Biochemist: Near the far end of this target sits a loop tyrosine, right after a proline, that offers a binder a broad aromatic face. The target is a CAP domain-containing protein from Deinococcus, possibly one domain of it: MPFETEVLRLTNQARARGWNCETQQWGGPALPPLQRDSRLEVAALAQSAGMALYGFFDHRSAVDGSTPSERVEATGLRARASGENIAAGQETPEEVVQGWLHSPGHCHNIMGDYTRVGVSYVYRQDSPYLRYWTQVFATPAE
The binder is a nanobody, numbered straight along its chain. Starting sequence: DVQLQASGGGSVQAGGSLRLSCVASQNLGPGIAMGWYRQVPGSQRERVALIAGDNIIYAGSVEGRFTISRDNAKNSIYLQMNNLKPEDSAVYYCRAWLGKSYWGQGTQVTVSS

Computed backbone of the complex, before any changes:
């Protein structure tokens, strides 16, 4: 999907150029790119679709009570570490990635010690925020 | 089913303030989206403000003048309306989402010049 691809590209651009989450400036350490993982994309979709369909904004899903790590586990991916960023309402990949980079907790996921990522964008006209964005990060145990 | 009860409407002169309240019949949790909409006769309801967790948005026409807030212990959201203008006159409705959308009855706000 074009928006998910652009979110991934911008995320890896920030990692490669070296964004510093504390100073909110370039010039921090460069990090390796995150690789797409289809299981993490499934987990991200479950969250974005859940938020759109049920009208919530929270890491704990109102659909089934699941946490981010439980959604990753449900895909069959065994991870030694995982993280999640969510956003609602932003209209473009640039807006959402910039928002996450300027939020220290979200920024630490983007600039975190992970190897894999999955991204999902969902649009739903009948939802409270219309547009929902989820990134799921992981380092596989194997 | 969720029932929503809006209150706090009334008549004020331009420049005045009002505070609307909306009470839900059950605990929805802070992440569940709630919001305020308004309707002038002959028009569709338009979004005024939304809140879900820490994610708040406003219509451009009210930004800087209105503030939405939430008290989870009271199952309530509020709309503080400052510097009211005649064009803010409308019936104000609260709305909640929990798998589907629920509406309150509405409370009239009338701002005279």
């Amino acid at each position: 999907m074009p928006f998910e691809t652009e979110v991934l590209r911008l995320t890896n651009q920030a990692r490669a150029r070296g964004w510093n989450c504390e100073t909110q400036q370039w010039g921090g350490p460069a990090l390796p790119p995150l690789q797409r993982d289809s299981r993490l994309e499934v987990a991200a979709l479950a969250q974005s679709a859940g938020m759109a369909l049920y009208g919530f904004f929270d890491h704990r899903s109102a659909v089934d009570g699941s946490t981010p790590s439980e959604r990753v586990e449900a895909t069959g991916l065994r991870a030694r570490a995982s993280g999640e960023n969510i956003a609602a309402g932003q209209e473009t990949p640039e807006e959402v990635v910039q928002g996450w980079l300027h939020s220290p907790g979200h920024c630490h996921n983007i600039m975190g010690d992970y190897t894999r990522v999955g991204v999902s964008y969902v649009y739903r006209q009948d939802s409270p925020y219309l547009r929902y964005w989820t990134q799921v990060f992981a380092t596989p145990a194997e | 089913d969720v029932q929503l009860q809006a209150s706090g409407g009334g008549s004020v002169q331009a420049g005045g303030s009002l505070r609307l309240s909306c009470v839900a019949s059950q605990n929805l949790g802070p992440g569940i989206a709630m919001g305020w909409y308004r309707q002038v006769p002959g028009s569709q309801r338009e979004r005024v403000a939304l809140i879900a967790g820490d994610n708040i948005i406003y219509a451009g026409s009210v930004e800087g003048r209105f503030t939405i807030s939430r008290d989870n212990a009271k199952n309530s959201i509020y709309l503080q309306m400052n510097n009211l203008k005649p064009e803010d006159s409308a019936v104000y409705y609260c709305r909640a989402w929990l798998g589907k959308s629920y509406w309150g009855q509405g409370t009239q706000v009338t701002v005279s010049s």
That tyrosine is target Y129. What meets it?

Structural biologist: Mostly CDR2. Binder A52, N55 and I57 pack on it, while L50 and W97 pack on target P128. Binder G31, A33 and G99 make backbone hydrogen bonds to target F57, G55 and Y54. All of this is modelled: structures and the verdicts on binding alike come from computation, not from the bench.

Biochemist: Start with two small residues. What does the change G31V/A52V do?

Structural biologist: G31, in CDR1, bonds backbone to backbone with target F57. A52, in CDR2, packs on target Y129 and bonds to it through its own backbone. With both valines, predicted affinity is far lower, and the parent sequence stays as it was. The model finds no dependable placement for either valine. Added bulk where the chains run close is a likely reason.

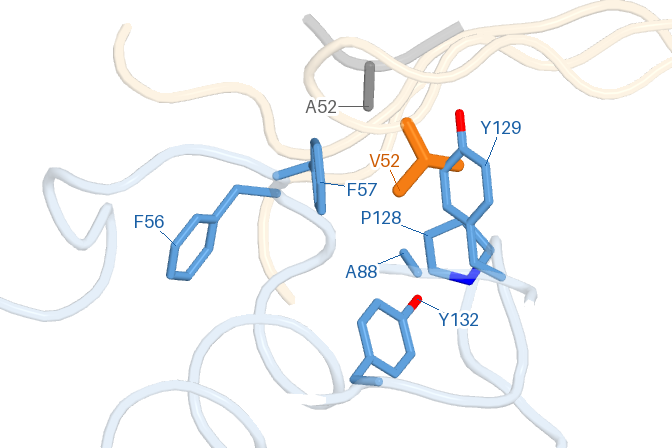
Close-up of A52V laid onto the earlier design's pose, with the old side chain gray, the new one orange and target residues F56, F57, A88, P128, Y129 and Y132 blue. These views use one predicted model apiece and draw its polar contacts as dashes; a bond that most other predictions lack is treated as absent in the text.

Biochemist: Next, I32S/I57Y: one side chain turns polar, the other aromatic.

Structural biologist: I32, in CDR1, only grazes target G55, F56 and A62; I57, in CDR2, packs on target Y129. Predicted affinity is higher, so both changes enter the parent sequence. S32 still grazes G55 and F56, and Y57 still packs on Y129. Framework R47 also gains a side-chain hydrogen bond to the backbone of target P128 and packs on L130. Isoleucine had little to bury against at 32, so a polar residue may cost nothing there, but the pair hides each change's share.

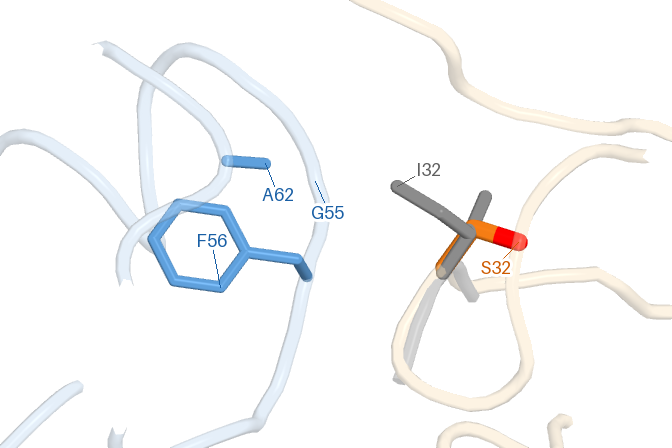
Close-up of I32S beside target residues G55, F56 and A62.

Biochemist: Now L50A/G99D, which trims one residue and puts a charge on another.

Structural biologist: L50 now packs on both P128 and Y129 of the target, and G99, in CDR3, holds its backbone bond to target Y54. Predicted affinity is far lower; the parent sequence is kept. Neither new residue settles into a reliable position. Alanine offers less surface to pack, and aspartate brings bulk and charge, so either could be to blame.

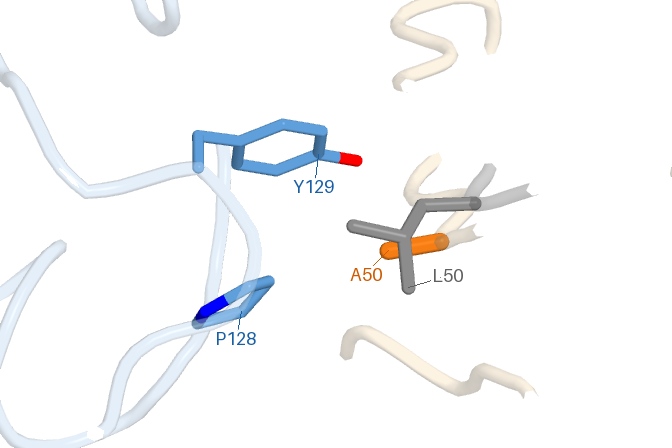
Close-up of L50A beside target residues P128 and Y129.

Biochemist: And I51W/N55D?

Structural biologist: I51 merely brushes target Y129. N55 does far more: it packs on target F57 and Y129, its side chain bonds to the backbone of A88, and its own backbone bonds to Y129. The change is rejected, with predicted affinity far lower and no trustworthy pose. Aspartate swaps a neutral amide for a negative charge and tryptophan is much larger; the trial can't separate them.

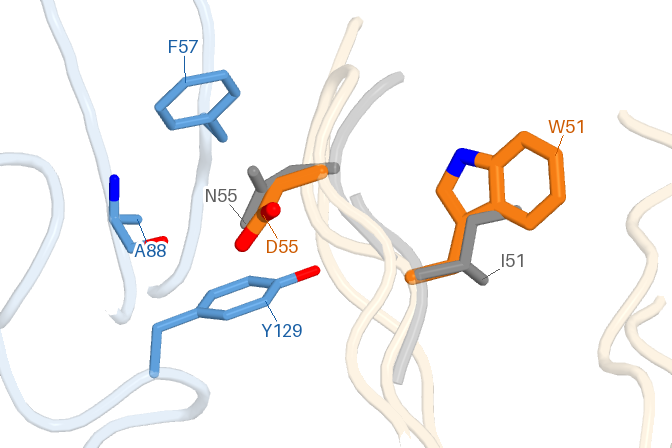
Close-up of N55D and I51W laid onto the earlier design's pose, beside target residues F57, A88 and Y129.

Biochemist: What of gentler swaps at two positions already visited, L50I/G99A?

Structural biologist: The old contacts are L50's packing on target P128 and Y129 and G99's backbone bond to Y54. Even so, predicted affinity is far lower, and the parent sequence stands. I50 keeps both its neighbors, but A99 packs on Y54 in place of the hydrogen bond, and the whole pose moves. The lost bond may matter most, though the shift clouds that reading.

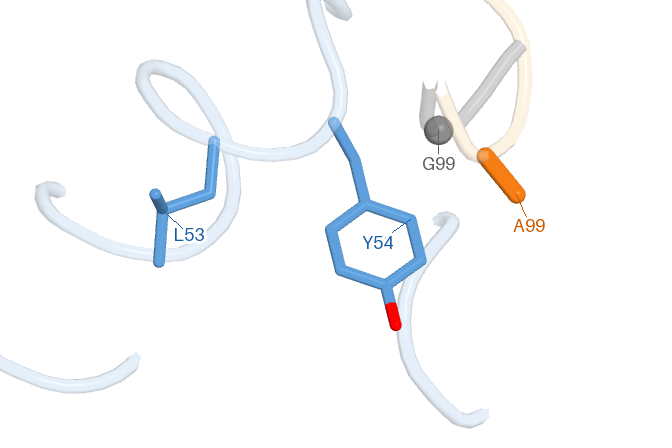
Close-up of G99A beside target residues L53 and Y54.

Biochemist: N55H/W97Y keeps a ring at 97 and a polar group at 55.

Structural biologist: N55 has the contacts already described, and W97, in CDR3, packs on target G55 and P128. Predicted affinity is lower, so neither change is adopted. Yet H55 keeps every contact and adds packing on A88, while Y97 still packs on G55 and P128. The contacts don't explain the drop; tyrosine's smaller ring is one possibility.

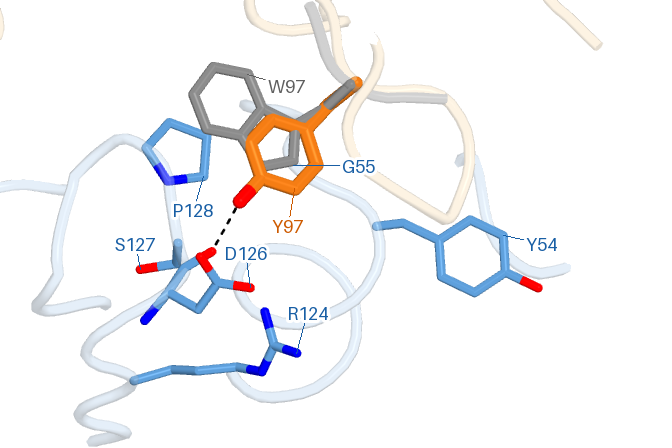
Close-up of W97Y beside target residues Y54, G55, R124, D126, S127 and P128.

Biochemist: Could aromatics work at the two small positions, as G31Y/A52F?

Structural biologist: G31 and A52 still hold their backbone bonds to target F57 and Y129. With the aromatics, predicted affinity is far lower and no convincing pose emerges, so the parent sequence is unchanged. As with the valines, size is the probable problem.

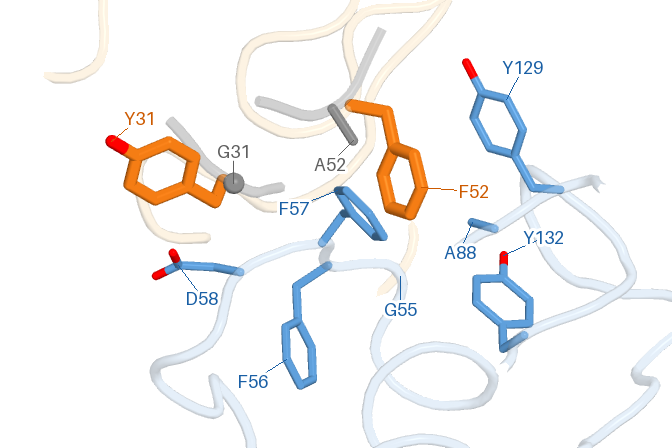
Close-up of A52F and G31Y beside target residues G55, F56, F57, D58, A88, Y129 and Y132.

Biochemist: Then L50F/I56V, a larger residue and a slightly smaller one.

Structural biologist: L50 packs on target P128 and Y129; I56, also in CDR2, only skims Y129. Predicted affinity is far lower, and the parent sequence carries on without them. Neither residue can be placed with confidence. Since I56 had little contact to lose, the rigid ring at 50 is the likelier culprit, but that isn't isolated.

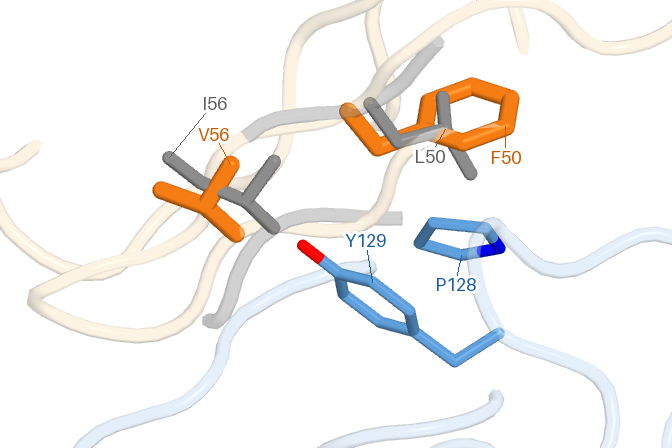
Close-up of L50F and I56V beside target residues P128 and Y129.

Biochemist: I51V/N55S looks mild. Is it?

Structural biologist: I51 brushes target Y129, and N55 bonds to A88 and Y129 while packing on F57 and Y129. Predicted affinity is lower, and the change is dropped. V51 touches Y129 as lightly as before. S55 keeps its packing and its backbone bond but loses the side-chain bond to A88, perhaps because serine is shorter.

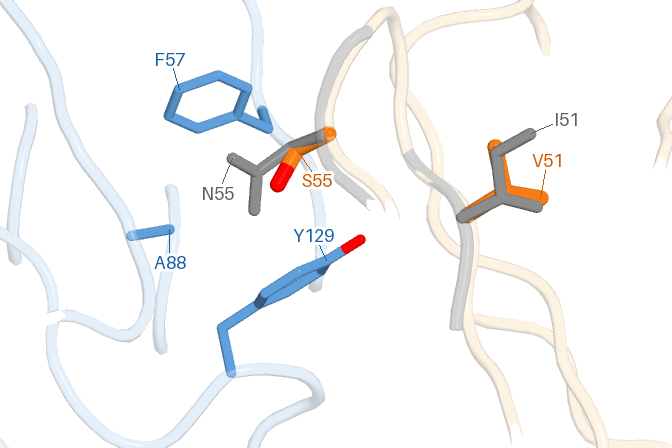
Close-up of N55S and I51V beside target residues F57, A88 and Y129.

Biochemist: How about two positive charges, A33K/L50R?

Structural biologist: A33, in CDR1, shares a backbone bond with target G55 and packs on P128, and L50 packs on P128 and Y129. Predicted affinity is far lower, the pose is unreliable, and the parent sequence remains. Long charged chains probably suit this close, largely nonpolar packing poorly.

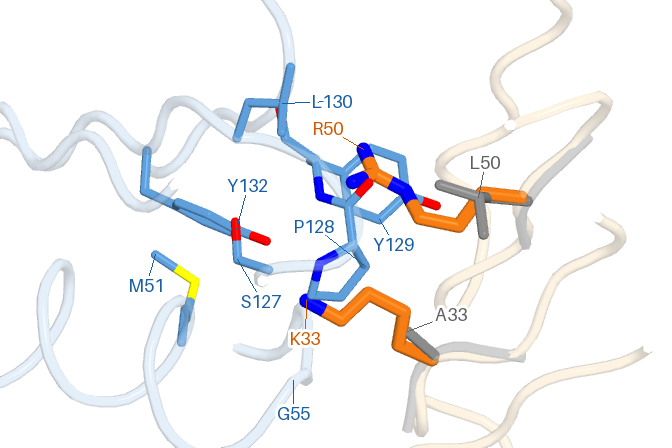
Close-up of A33K and L50R laid onto the earlier design's pose, beside target residues M51, G55, S127, P128, Y129, L130 and Y132.

Biochemist: G53N/Y57T adds an amide in CDR2 and removes the aromatic at 57.

Structural biologist: G53 has no lasting contact with the target, and Y57 packs on Y129. Predicted affinity is higher, and both changes join the parent sequence. The N53 side chain now hydrogen-bonds to the backbone of target F57 and to D58, while T57 still packs on Y129. A polar side chain facing a polar neighbor is a sensible explanation, though T57 may contribute too.

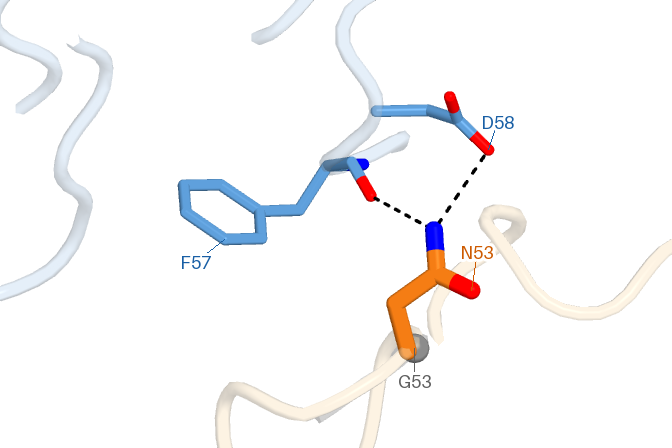
Close-up of G53N beside target residues F57 and D58.

Biochemist: With N53 in place, try N53Y/N55R.

Structural biologist: N53 bonds to F57 and D58 of the target, and N55 to A88 and Y129. Predicted affinity is far lower, so the parent sequence keeps both asparagines. R55 retains all of N55's contacts, but Y53 just grazes F57. Losing N53's hydrogen bonds is the clearest visible cost.

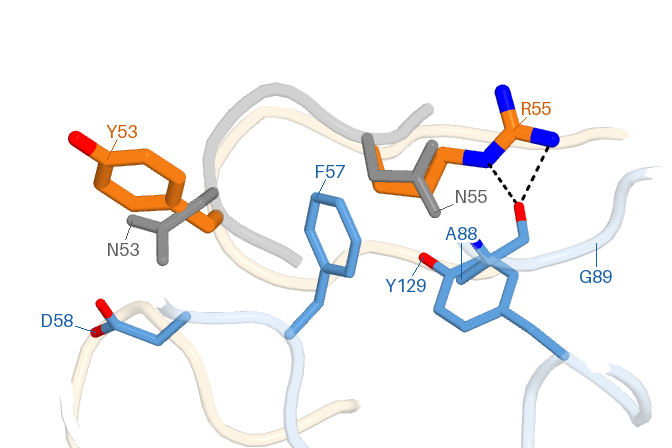
Close-up of N55R and N53Y beside target residues F57, D58, A88, G89 and Y129.

Biochemist: And a smaller polar residue, N53S/D54G?

Structural biologist: N53 has those same bonds, while D54 has no steady contact with the target. Predicted affinity is lower, and the change isn't kept. S53 still bonds to the F57 backbone and packs on F57, but the bond to D58 is gone. The N55 side chain also loses its bond to A88. Serine's shorter reach may explain the first loss.

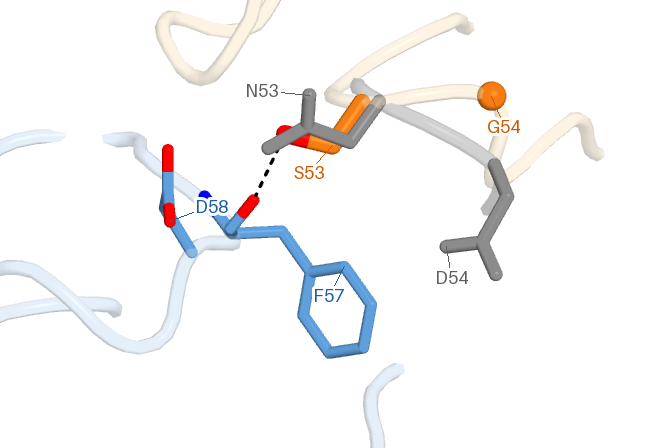
Close-up of N53S and D54G beside target residues F57 and D58.

Biochemist: S32G/L50M next.

Structural biologist: S32 grazes target G55 and F56, and L50 packs on P128 and Y129. Predicted affinity is higher, making this the new parent sequence. G32 and M50 keep the same neighbors, so the contacts don't show why. Methionine's longer, more flexible chain may fit better, but glycine could share the credit.

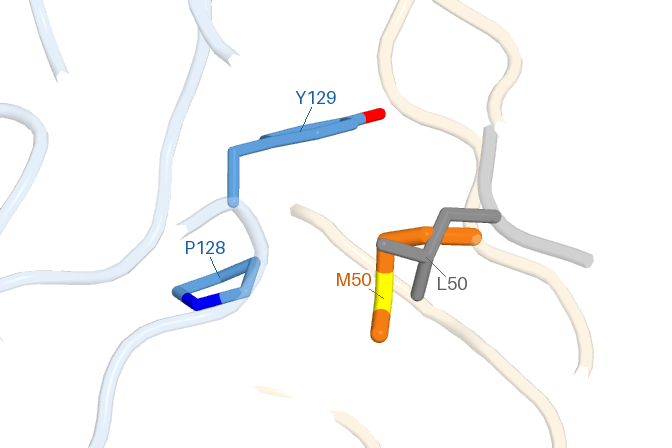
Close-up of L50M beside target residues P128 and Y129.

Biochemist: Does M50F/A52W gain from more aromatic surface?

Structural biologist: M50 packs on target P128 and Y129, and A52 packs on Y129 and bonds to it through its backbone. Predicted affinity is far lower, with no credible pose, and the parent sequence holds. Two bulky rings are probably too much for this tight stretch.

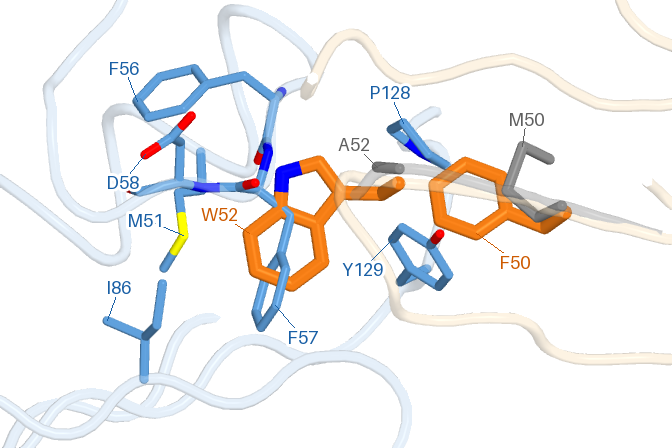
Close-up of A52W and M50F laid onto the earlier design's pose, beside target residues M51, F56, F57, D58, I86, P128 and Y129.

Biochemist: What about W97H/G99S in CDR3?

Structural biologist: W97 now packs on S127 as well as G55 and P128 of the target, and G99 has its backbone bond to Y54. Predicted affinity is far lower; the parent sequence is retained. H97 packs on Y54, G55 and P128, and R95 gains a side-chain bond to the D126 backbone. S99, however, only skims L53 and Y54, so the lost backbone bond is a plausible cause, as is the smaller ring.

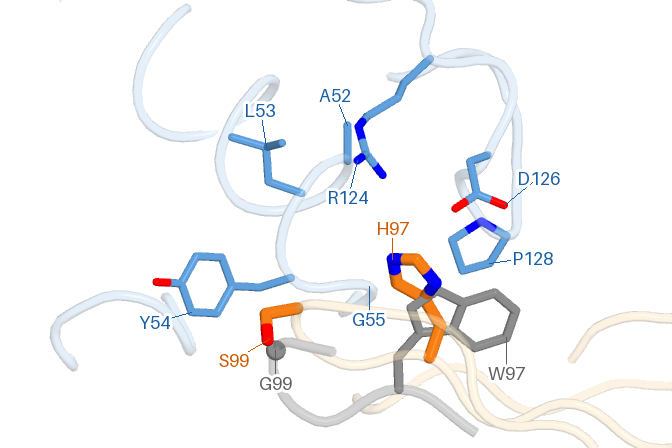
Close-up of W97H and G99S beside target residues A52, L53, Y54, G55, R124, D126 and P128.

Biochemist: R95T/G99A tests R95 itself.

Structural biologist: R95, in CDR3, forms a salt bridge with target D126, and G99 bonds to Y54. Predicted affinity is far lower, and the change is discarded. T95 has no steady contact, whereas A99 keeps the backbone bond this time; the pose also shifts. Losing the charge pair is the likely reason.

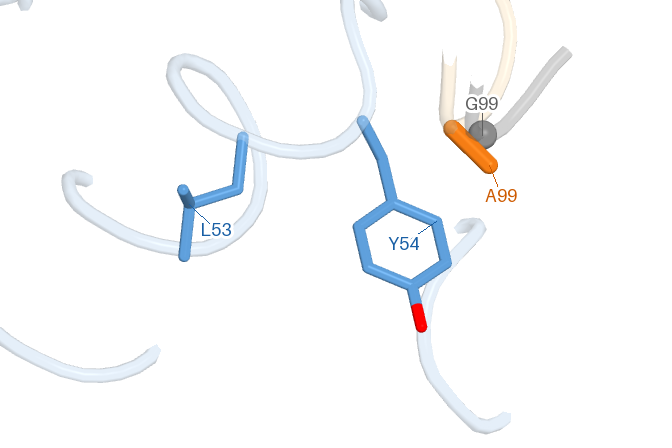
Close-up of G99A beside target residues L53 and Y54.

Biochemist: And G32I/N55L, two greasy residues?

Structural biologist: G32 grazes target G55 and F56, and N55 has its usual packing and bonds. Predicted affinity is lower, so the parent sequence is untouched. I32 lightly touches G55, F56 and A62. L55 packs on F57, A88 and Y129 and keeps its backbone bond, but a nonpolar side chain can't replace the hydrogen bond to A88.

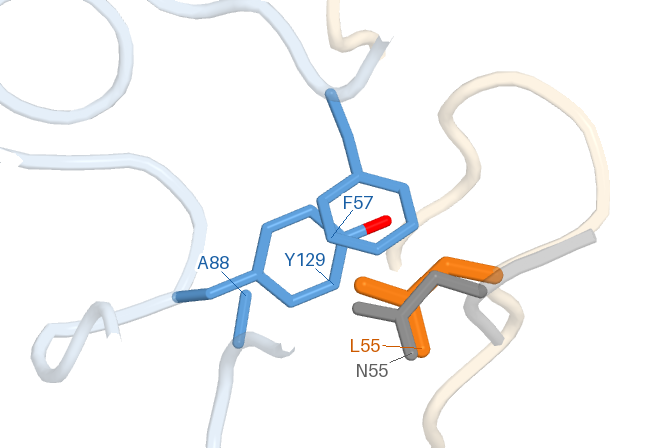
Close-up of N55L beside target residues F57, A88 and Y129.

Biochemist: Where does that leave us?

Structural biologist: The best design is the parent sequence from S32G/L50M. It differs from the start by I32G, L50M, G53N and I57T, and its predicted affinity is far higher: DVQLQASGGGSVQAGGSLRLSCVASQNLGPGGAMGWYRQVPGSQRERVAMIANDNITYAGSVEGRFTISRDNAKNSIYLQMNNLKPEDSAVYYCRAWLGKSYWGQGTQVTVSS

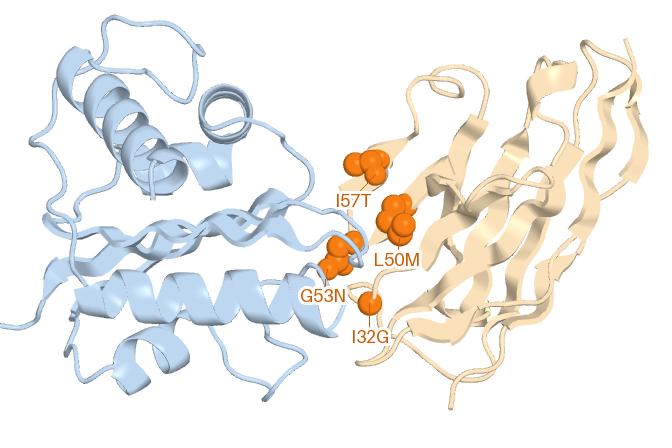
The whole final complex, with the target pale blue, the binder pale orange and the side chains that differ from the start shown as orange spheres.

Biochemist: So what does this target want from a binder?

Structural biologist: The predictions favor small residues at 31, 33 and 52, where backbone bonds meet target F57, G55 and Y129; every larger residue tried there fares far worse, though always in a pair. Position 50 favors a flexible nonpolar chain against P128 and Y129: methionine is in the best design, while alanine, isoleucine, phenylalanine and arginine all sit in failed pairs.

Asparagine is favored at 53, for F57 and D58, and at 55, for A88 and Y129. Histidine, serine, aspartate, arginine and leucine at 55 all come with lower predicted affinity, even where contacts survive. In CDR3, keep R95 for D126, W97 for P128 and its neighbors, and G99 for Y54, remembering that no trial isolates any of them.

Position 57 is more forgiving: isoleucine, tyrosine and threonine all pack on Y129, and threonine is in the best design. At 32, serine and glycine both appear in improved pairs, so a greasy residue seems unnecessary. Above all, avoid bulk or charge where the backbones meet.